The target is a DUF3077 domain-containing protein from Pseudomonas.

Target sequence: MDRYEPVNKSGITNAPTEELIKSMSQVAATLRSSFTLLLSAAVRLAEAGQDEEASGLVKLAKVIEDAEDTMRIHTKDASEGKIVKLNLH

Starting nanobody, numbered sequentially like the target: QVQLVESGGGLVQAGGSLRLSCAASERISSFWAMGWFRQAPGKEREFVAAIFGRRAVTDYADSVKGRFTISRDNNKNTISLQMNSLKPEDTAVYYCAADNKLDFSRRDEKYDHWGQGTQVTVSS

Folding the sequences together gives this model.
Amino acid sequence: MDRYEPVNKSGITNAPTEELIKSMSQVAATLRSSFTLLLSAAVRLAEAGQDEEASGLVKLAKVIEDAEDTMRIHTKDASEGKIVKLNLH
Amino acid sequence: QVQLVESGGGLVQAGGSLRLSCAASERISSFWAMGWFRQAPGKEREFVAAIFGRRAVTDYADSVKGRFTISRDNNKNTISLQMNSLKPEDTAVYYCAADNKLDFSRRDEKYDHWGQGTQVTVSS
């Protein structure tokens, strides 16, 4: 039976939780890149006179922004020890 | 009613710098986009820069990219435009604008709220 390690030797996180933090941070970064690309595409569509399509991308970008915010809140909570991943068998 | 008030305009020598500020009567975080437009005498109003969403993604007109920087300060409830390496063609009235309808915002007809403008004059 593996020992329960809720925090690392600094007292904040354990190794499974460190991997979770890394994974959530990577997802948040992907969402940030997607947000930026959607806005860039919306600008180009509006410049080409495709206002309805541009507006649709802006609305999608807002949804992506909300998803990134949620992920970064969870990442912060895990880094502060409020969320932990356990080594259970 | 939303009120936007620009400040920081004035007369400056070519190559100089100015910083414009725009204060809002509501929390600026409630706007999807805020930005700056400018209008030179005898010309149509043109897009300068905008800042979008809570992540502060920025967009700049090609004519100002690399020289101007838009920023947002949620604590002071302002947006700012740092204008460096100013040229005589930057001479214009600068307007602050805001959009809260989740619409595209390079086009001036998409902005719902406008300031009165501040004059920037760049002498050669």

All structures and binding effects here are computed estimates that only experiments could confirm.

## Trial 1

With the starting nanobody as the reference, what does tyrosine in place of both Phe104 and Lys110 do?

Prediction: Computed binding goes down. In the reference, Phe104 in CDR3 rests against target Val43 and Ala46, while Lys110 has no steady partner. The variant cannot be placed reliably, so neither tyrosine can be singled out.

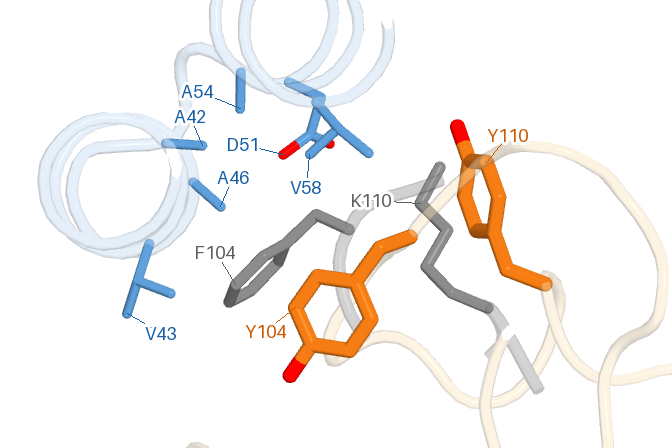
Tyrosines at 104 and 110 near target Val43, Ala46 and Asp51, with old side chains gray, new ones orange and target residues blue. Only one of the repeated predictions is pictured each time, with dashes for its possible hydrogen bonds; the description keeps to bonds found in a majority of the models.

## Trial 2

What about lysine in place of Arg54 and methionine in place of Asp103?

Prediction: The variant is a poorer predicted binder, with an uncertain pose. Arg54 in CDR2 forms salt bridges with target Glu65, Asp66 and Asp69, whereas Asp103 hardly reaches the target. Lysine keeps the charge but may not span several carboxylates as arginine can.

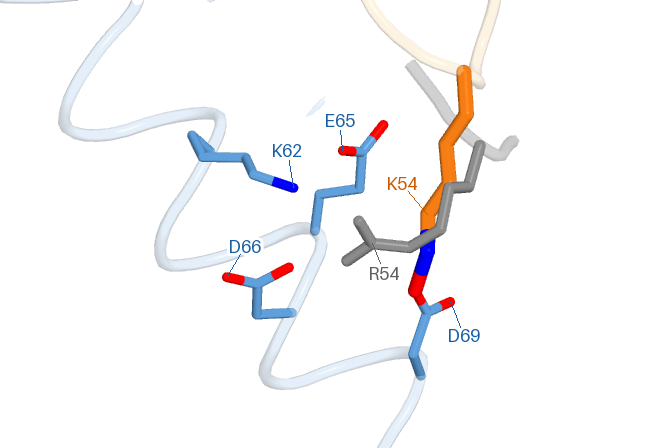
Lysine in place of Arg54, beside target Glu65, Asp66 and Asp69.

## Trial 3

How does the nanobody fare with threonine in place of Arg54, asparagine in place of Arg55 and tyrosine in place of Phe104?

Prediction: It is less likely to bind, by the model. Arg55 normally pairs with target Glu68 and Asp69. No dependable pose emerges, plausibly because two neutral residues now face this acidic patch.

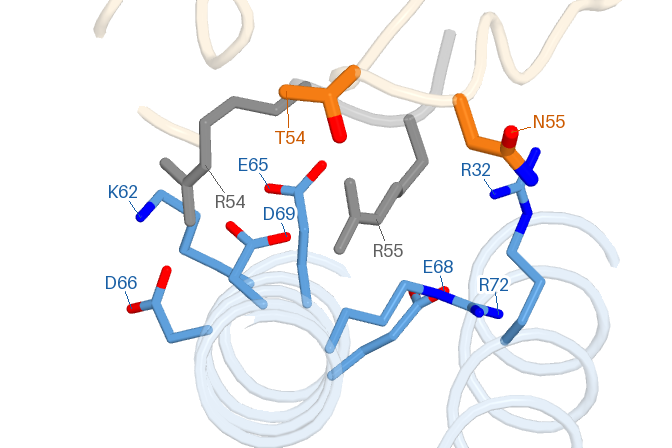
Thr54 and Asn55 laid onto the reference pose, near target Glu65, Glu68 and Asp69.

## Trial 4

What follows from valine in place of Ala33 and tyrosine in place of Phe104?

Prediction: The modelled interface improves, and this becomes the reference. Tyr104 keeps target Ala46, gives up Val43 and adds a backbone hydrogen bond to Ser55. Binder Ser105 gains a hydrogen bond to target Asp51, though Trp32 loses target Phe35. Position 33 in CDR1 makes no steady contact before or after, so any effect there is probably indirect. The credit belongs to the pair.

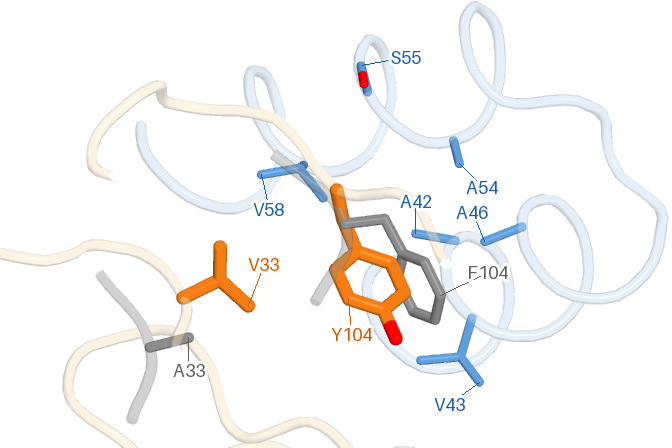
The Val33 and Tyr104 substitutions, with target Val43, Ala46 and Ser55.

## Trial 5

What happens with tyrosine in place of both Ser105 and Arg106?

Prediction: Computed binding drops sharply, and the pose is unresolved. Ser105 hydrogen-bonds to target Asp51, and Arg106 forms a salt bridge with target Glu47. Two bulky, neutral rings probably suit this acidic edge poorly.

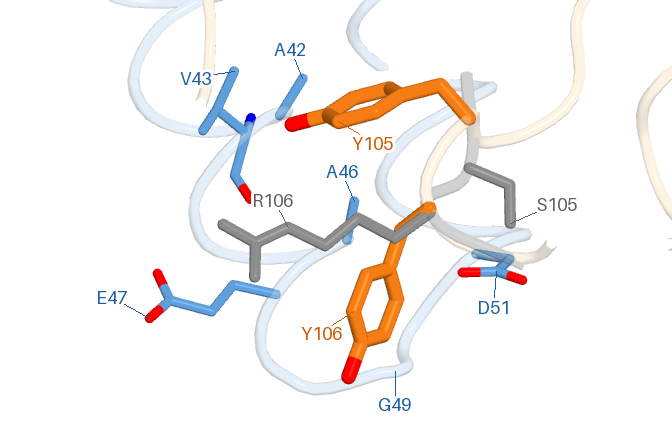
Tyr105 and Tyr106 overlaid on the reference pose, near target Glu47 and Asp51.

## Trial 6

And with tyrosine in place of Phe52 and arginine in place of Ser105?

Prediction: The variant is much less likely to bind, by the model, which finds no convincing placement. Phe52 in CDR2 lies against target Leu39 and Val43, where a hydroxyl could be costly to bury. Arginine complements target Asp51 in charge but may be too large for the serine's spot.

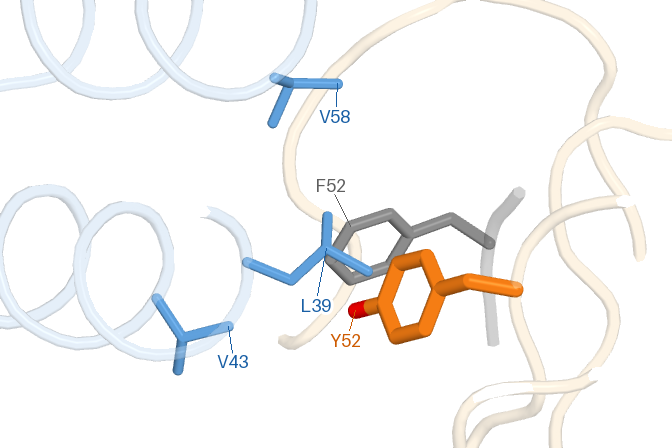
Tyrosine in place of Phe52, beside target Leu39, Val43 and Val58.

## Trial 7

What is the effect of arginine in place of Trp32 and leucine in place of Arg54?

Prediction: The modelled interface deteriorates badly, leaving no trustworthy pose. Trp32 in CDR1 covers target Val58 and Lys62, and arginine could be repelled by that lysine. Leucine, meanwhile, cannot supply Arg54's salt bridges.

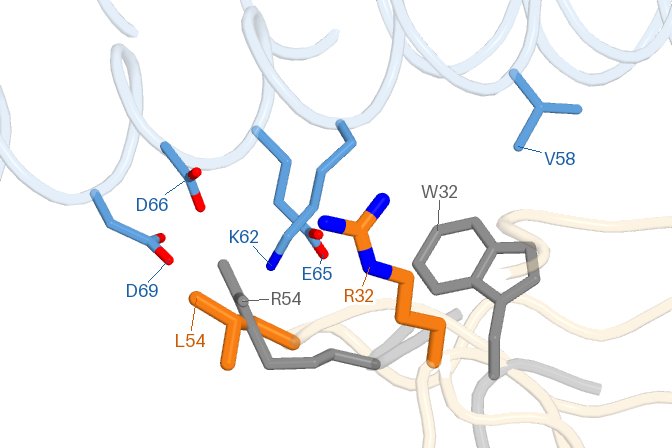
Arg32 and Leu54, with target Val58, Lys62, Glu65 and Asp69.

## Trial 8

What comes of leucine in place of Val33, proline in place of Leu102 and arginine in place of Asp103?

Prediction: This is a far poorer predicted binder, without a settled pose. Leu102 nestles against target Val58, Lys59 and Lys62. Proline may shrink that contact and constrain CDR3, although the other substitutions could also contribute.

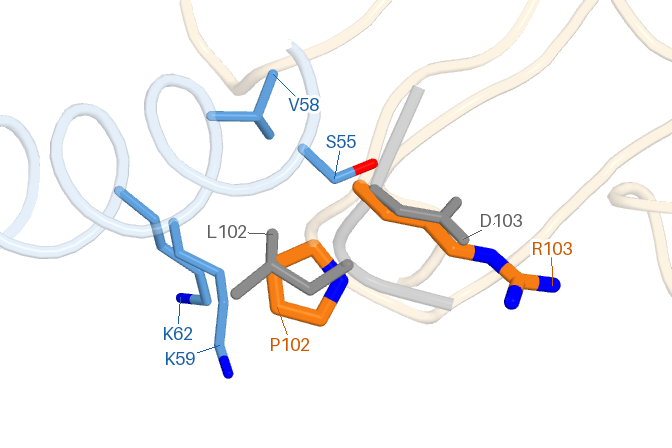
Pro102 and Arg103 near target Ser55, Val58, Lys59 and Lys62.

## Trial 9

How about glycine in place of Arg54, aspartate in place of Ser105 and isoleucine in place of Lys110?

Prediction: Computed binding falls steeply, and the placement is uncertain. Glycine cannot form salt bridges to target Glu65 and Asp69, and Asp105 would face the like charge of target Asp51. Lys110 has no steady contact to lose.

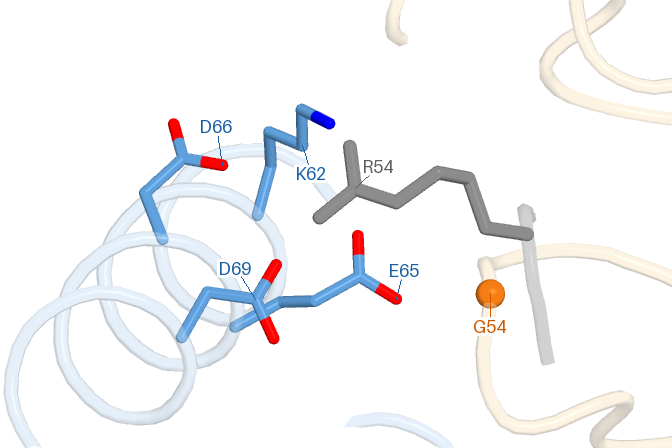
Glycine in place of Arg54, near target Glu65, Asp66 and Asp69.

## Trial 10

What if Arg54 stays, with histidine in place of Asp103 and aspartate in place of Ser105?

Prediction: The model rates binding as far less likely and settles on no pose. Repulsion between Asp105 and target Asp51 is again plausible, though histidine may also crowd the loop.

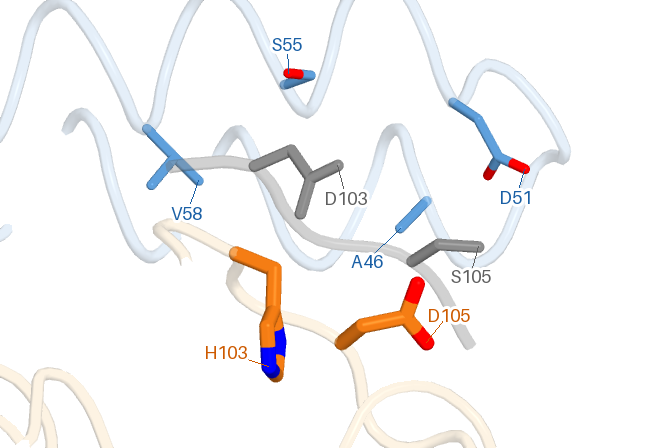
His103 and Asp105, with target Asp51, Ser55 and Val58.

## Trial 11

What does glycine in place of Asp103 do alone?

Prediction: Computed binding goes up, and Gly103 joins the reference. Both residues only graze target Ser55 and Val58, so contacts do not explain the gain. Glycine may let CDR3 turn more easily, or remove a charge that has no partner.

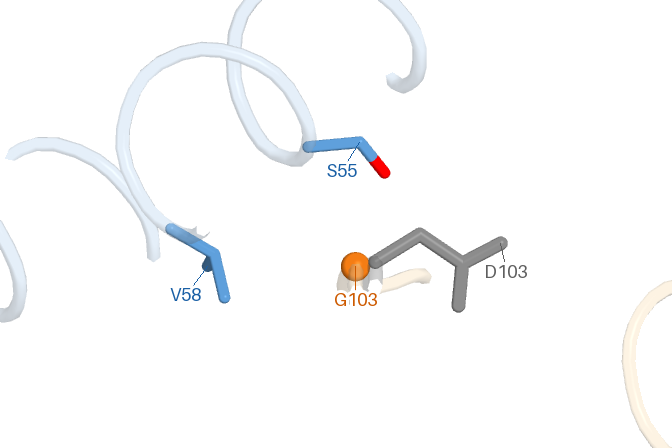
Glycine in place of Asp103, near target Ser55 and Val58.

## Trial 12

What results from proline in place of Val57 and phenylalanine in place of Leu102?

Prediction: The modelled interface deteriorates. Pro57 in CDR2 keeps target Leu39 and adds Phe35, but Phe102 retains only Lys62, losing Lys59. Binder Phe52 also comes away from target Val43. These losses may outweigh the added contact.

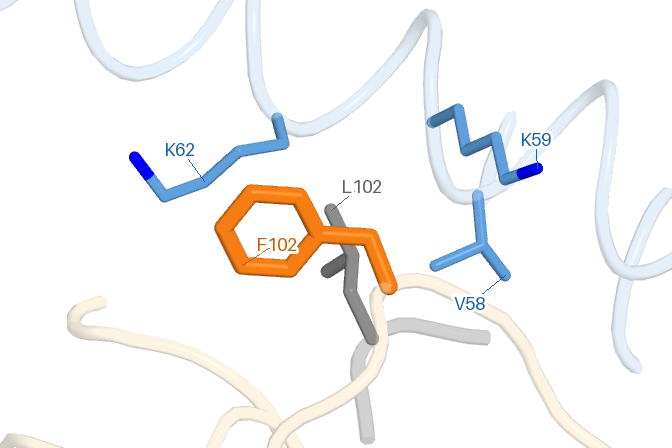
Phenylalanine in place of Leu102, beside target Val58, Lys59 and Lys62.

## Trial 13

What about alanine in place of Lys101 and arginine in place of Gly103?

Prediction: The result is a much poorer predicted binder. Position 101 still has no steady partner, and 103 still just brushes target Ser55 and Val58. Contacts offer no explanation, though lost loop flexibility might.

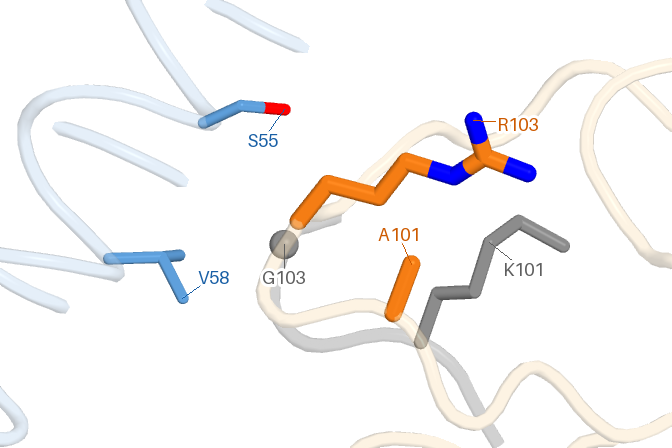
Ala101 and Arg103, with target Ser55 and Val58.

## Trial 14

How does CDR3 respond to glutamate in place of Leu102, threonine in place of Gly103 and tyrosine in place of Arg106?

Prediction: Computed binding goes down heavily, with no reliable pose. Leu102 lies along target Lys59 and Lys62, and Arg106 against Ala46 and Glu47. Glutamate might attract those lysines, but their hydrocarbon stems may prefer leucine. The three effects cannot be separated.

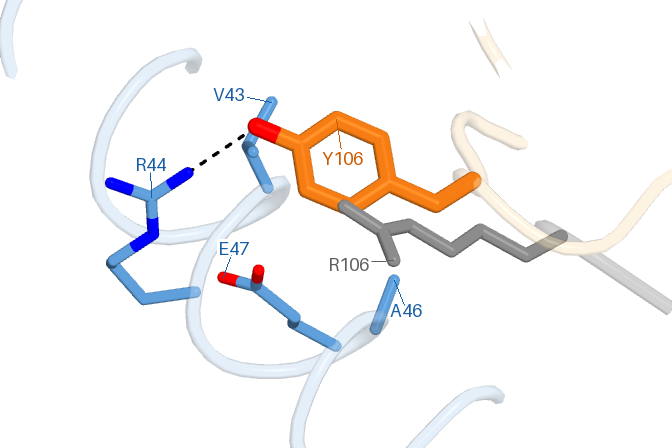
Tyrosine in place of Arg106, near target Ala46 and Glu47.

## Trial 15

What happens with histidine in place of Arg54, serine in place of Gly103 and lysine in place of Tyr104?

Prediction: By the model, the nanobody is far less likely to bind, and its position is unclear. Histidine, usually neutral, probably cannot match Arg54's salt bridges, while lysine puts a charge where a ring meets target Ala46.

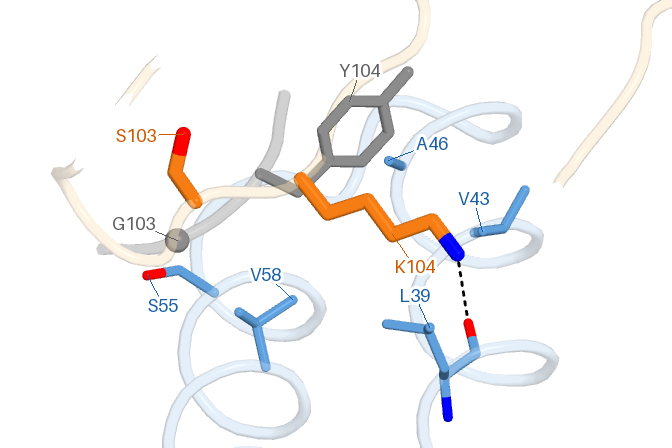
Ser103 and Lys104, with target Ala46, Ser55 and Val58.

## Trial 16

What does tyrosine in place of Lys110 do by itself?

Prediction: The modelled interface deteriorates greatly. Lys110 in CDR3 makes glancing contact with target Asp51, whereas tyrosine finds no steady partner. Binder Trp32 also loses target Val58 and Lys62, suggesting a wider shift in fit.

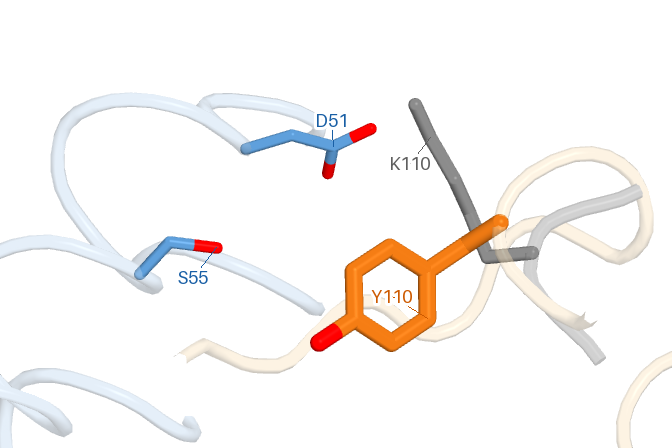
Tyrosine in place of Lys110, near target Asp51 and Ser55.

## Trial 17

What about phenylalanine in place of Val57, isoleucine in place of Asp99 and tyrosine in place of Lys110?

Prediction: This is a far better predicted binder, and it becomes the reference. Val57 packs only against target Leu39, whereas the larger Phe57 spreads across Phe35, Thr36, Leu39 and Ser40, a plausible fit of ring to uncharged helix face. Tyr110 now hydrogen-bonds to target Ser55. Binder Trp32 gains target Phe35, Leu39 and Ala61, although Arg55 loses its salt bridge to target Glu65.

Position 99 in CDR3 has no steady contact either way and may act through loop shape. Since Tyr110 alone lowers computed binding, at least one companion substitution matters, but neither is tested alone.

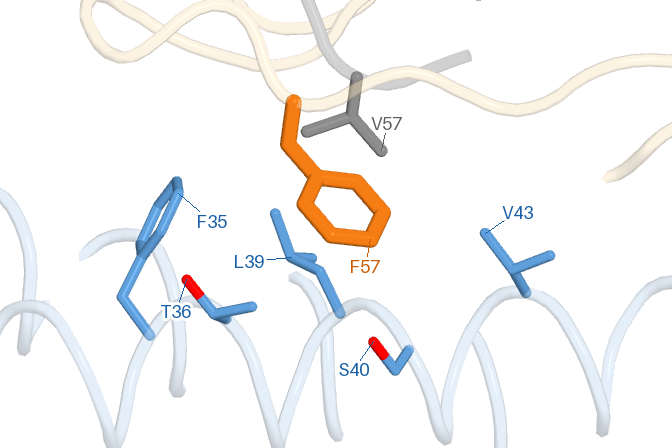
Phenylalanine in place of Val57, with target Phe35, Thr36, Leu39 and Ser40.

## Trial 18

What follows from lysine in place of Arg55, valine in place of Phe57 and aspartate in place of Gly103?

Prediction: Computed binding drops a long way, and no clear pose remains. Arg55 bridges to target Glu68 and Asp69 and leans on Arg32, Phe35 and Glu65, a network lysine may not reproduce. The two reversions also remove the ring at 57 and the favorable glycine.

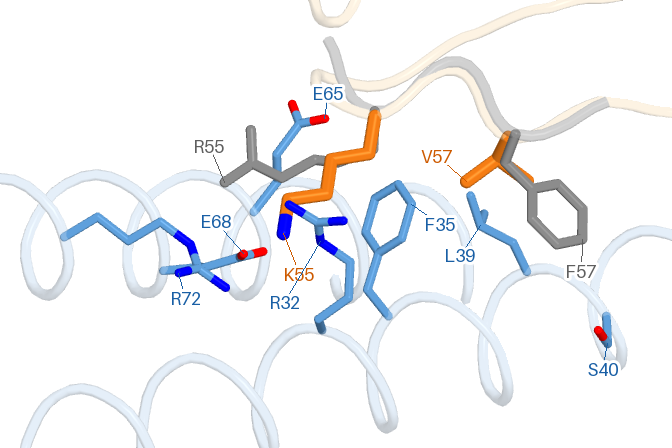
Lys55 and Val57 superimposed on the reference pose, near target Phe35, Leu39 and Glu68.

## What the predictions favor

The best design comes from trial 17, carries Val33, Phe57, Ile99, Gly103, Tyr104 and Tyr110, and is a far better predicted binder than the start.

Final sequence: QVQLVESGGGLVQAGGSLRLSCAASERISSFWVMGWFRQAPGKEREFVAAIFGRRAFTDYADSVKGRFTISRDNNKNTISLQMNSLKPEDTAVYYCAAINKLGYSRRDEYYDHWGQGTQVTVSS

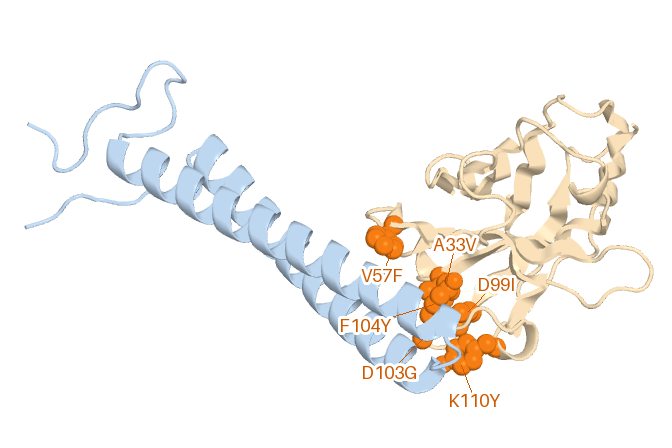
The final complex, target pale blue and binder pale orange, with side chains that differ from the start as orange spheres.

The predictions favor aromatic residues over the target's hydrophobic center. Binder Trp32, Phe52, Phe57 and Tyr104 together cover target Phe35, Leu39, Val43, Ala46 and Val58, with Leu102 alongside against Val58, Lys59 and Lys62.

The acidic flanks appear to want positive or polar partners: binder Arg54 and Arg55 for target Glu65, Asp66, Glu68 and Asp69, Arg106 beside Glu47, and Arg107 and a small Ser105 for Asp51. Glycine is preferred at binder position 103, and Tyr110 is favored only in the company of Phe57 and Ile99.

The predictions argue against replacing the CDR2 arginines, even with lysine, putting charge at 32 or 104, or making 105 bulky or acidic. These cautions come from combined substitutions, so each is an inference.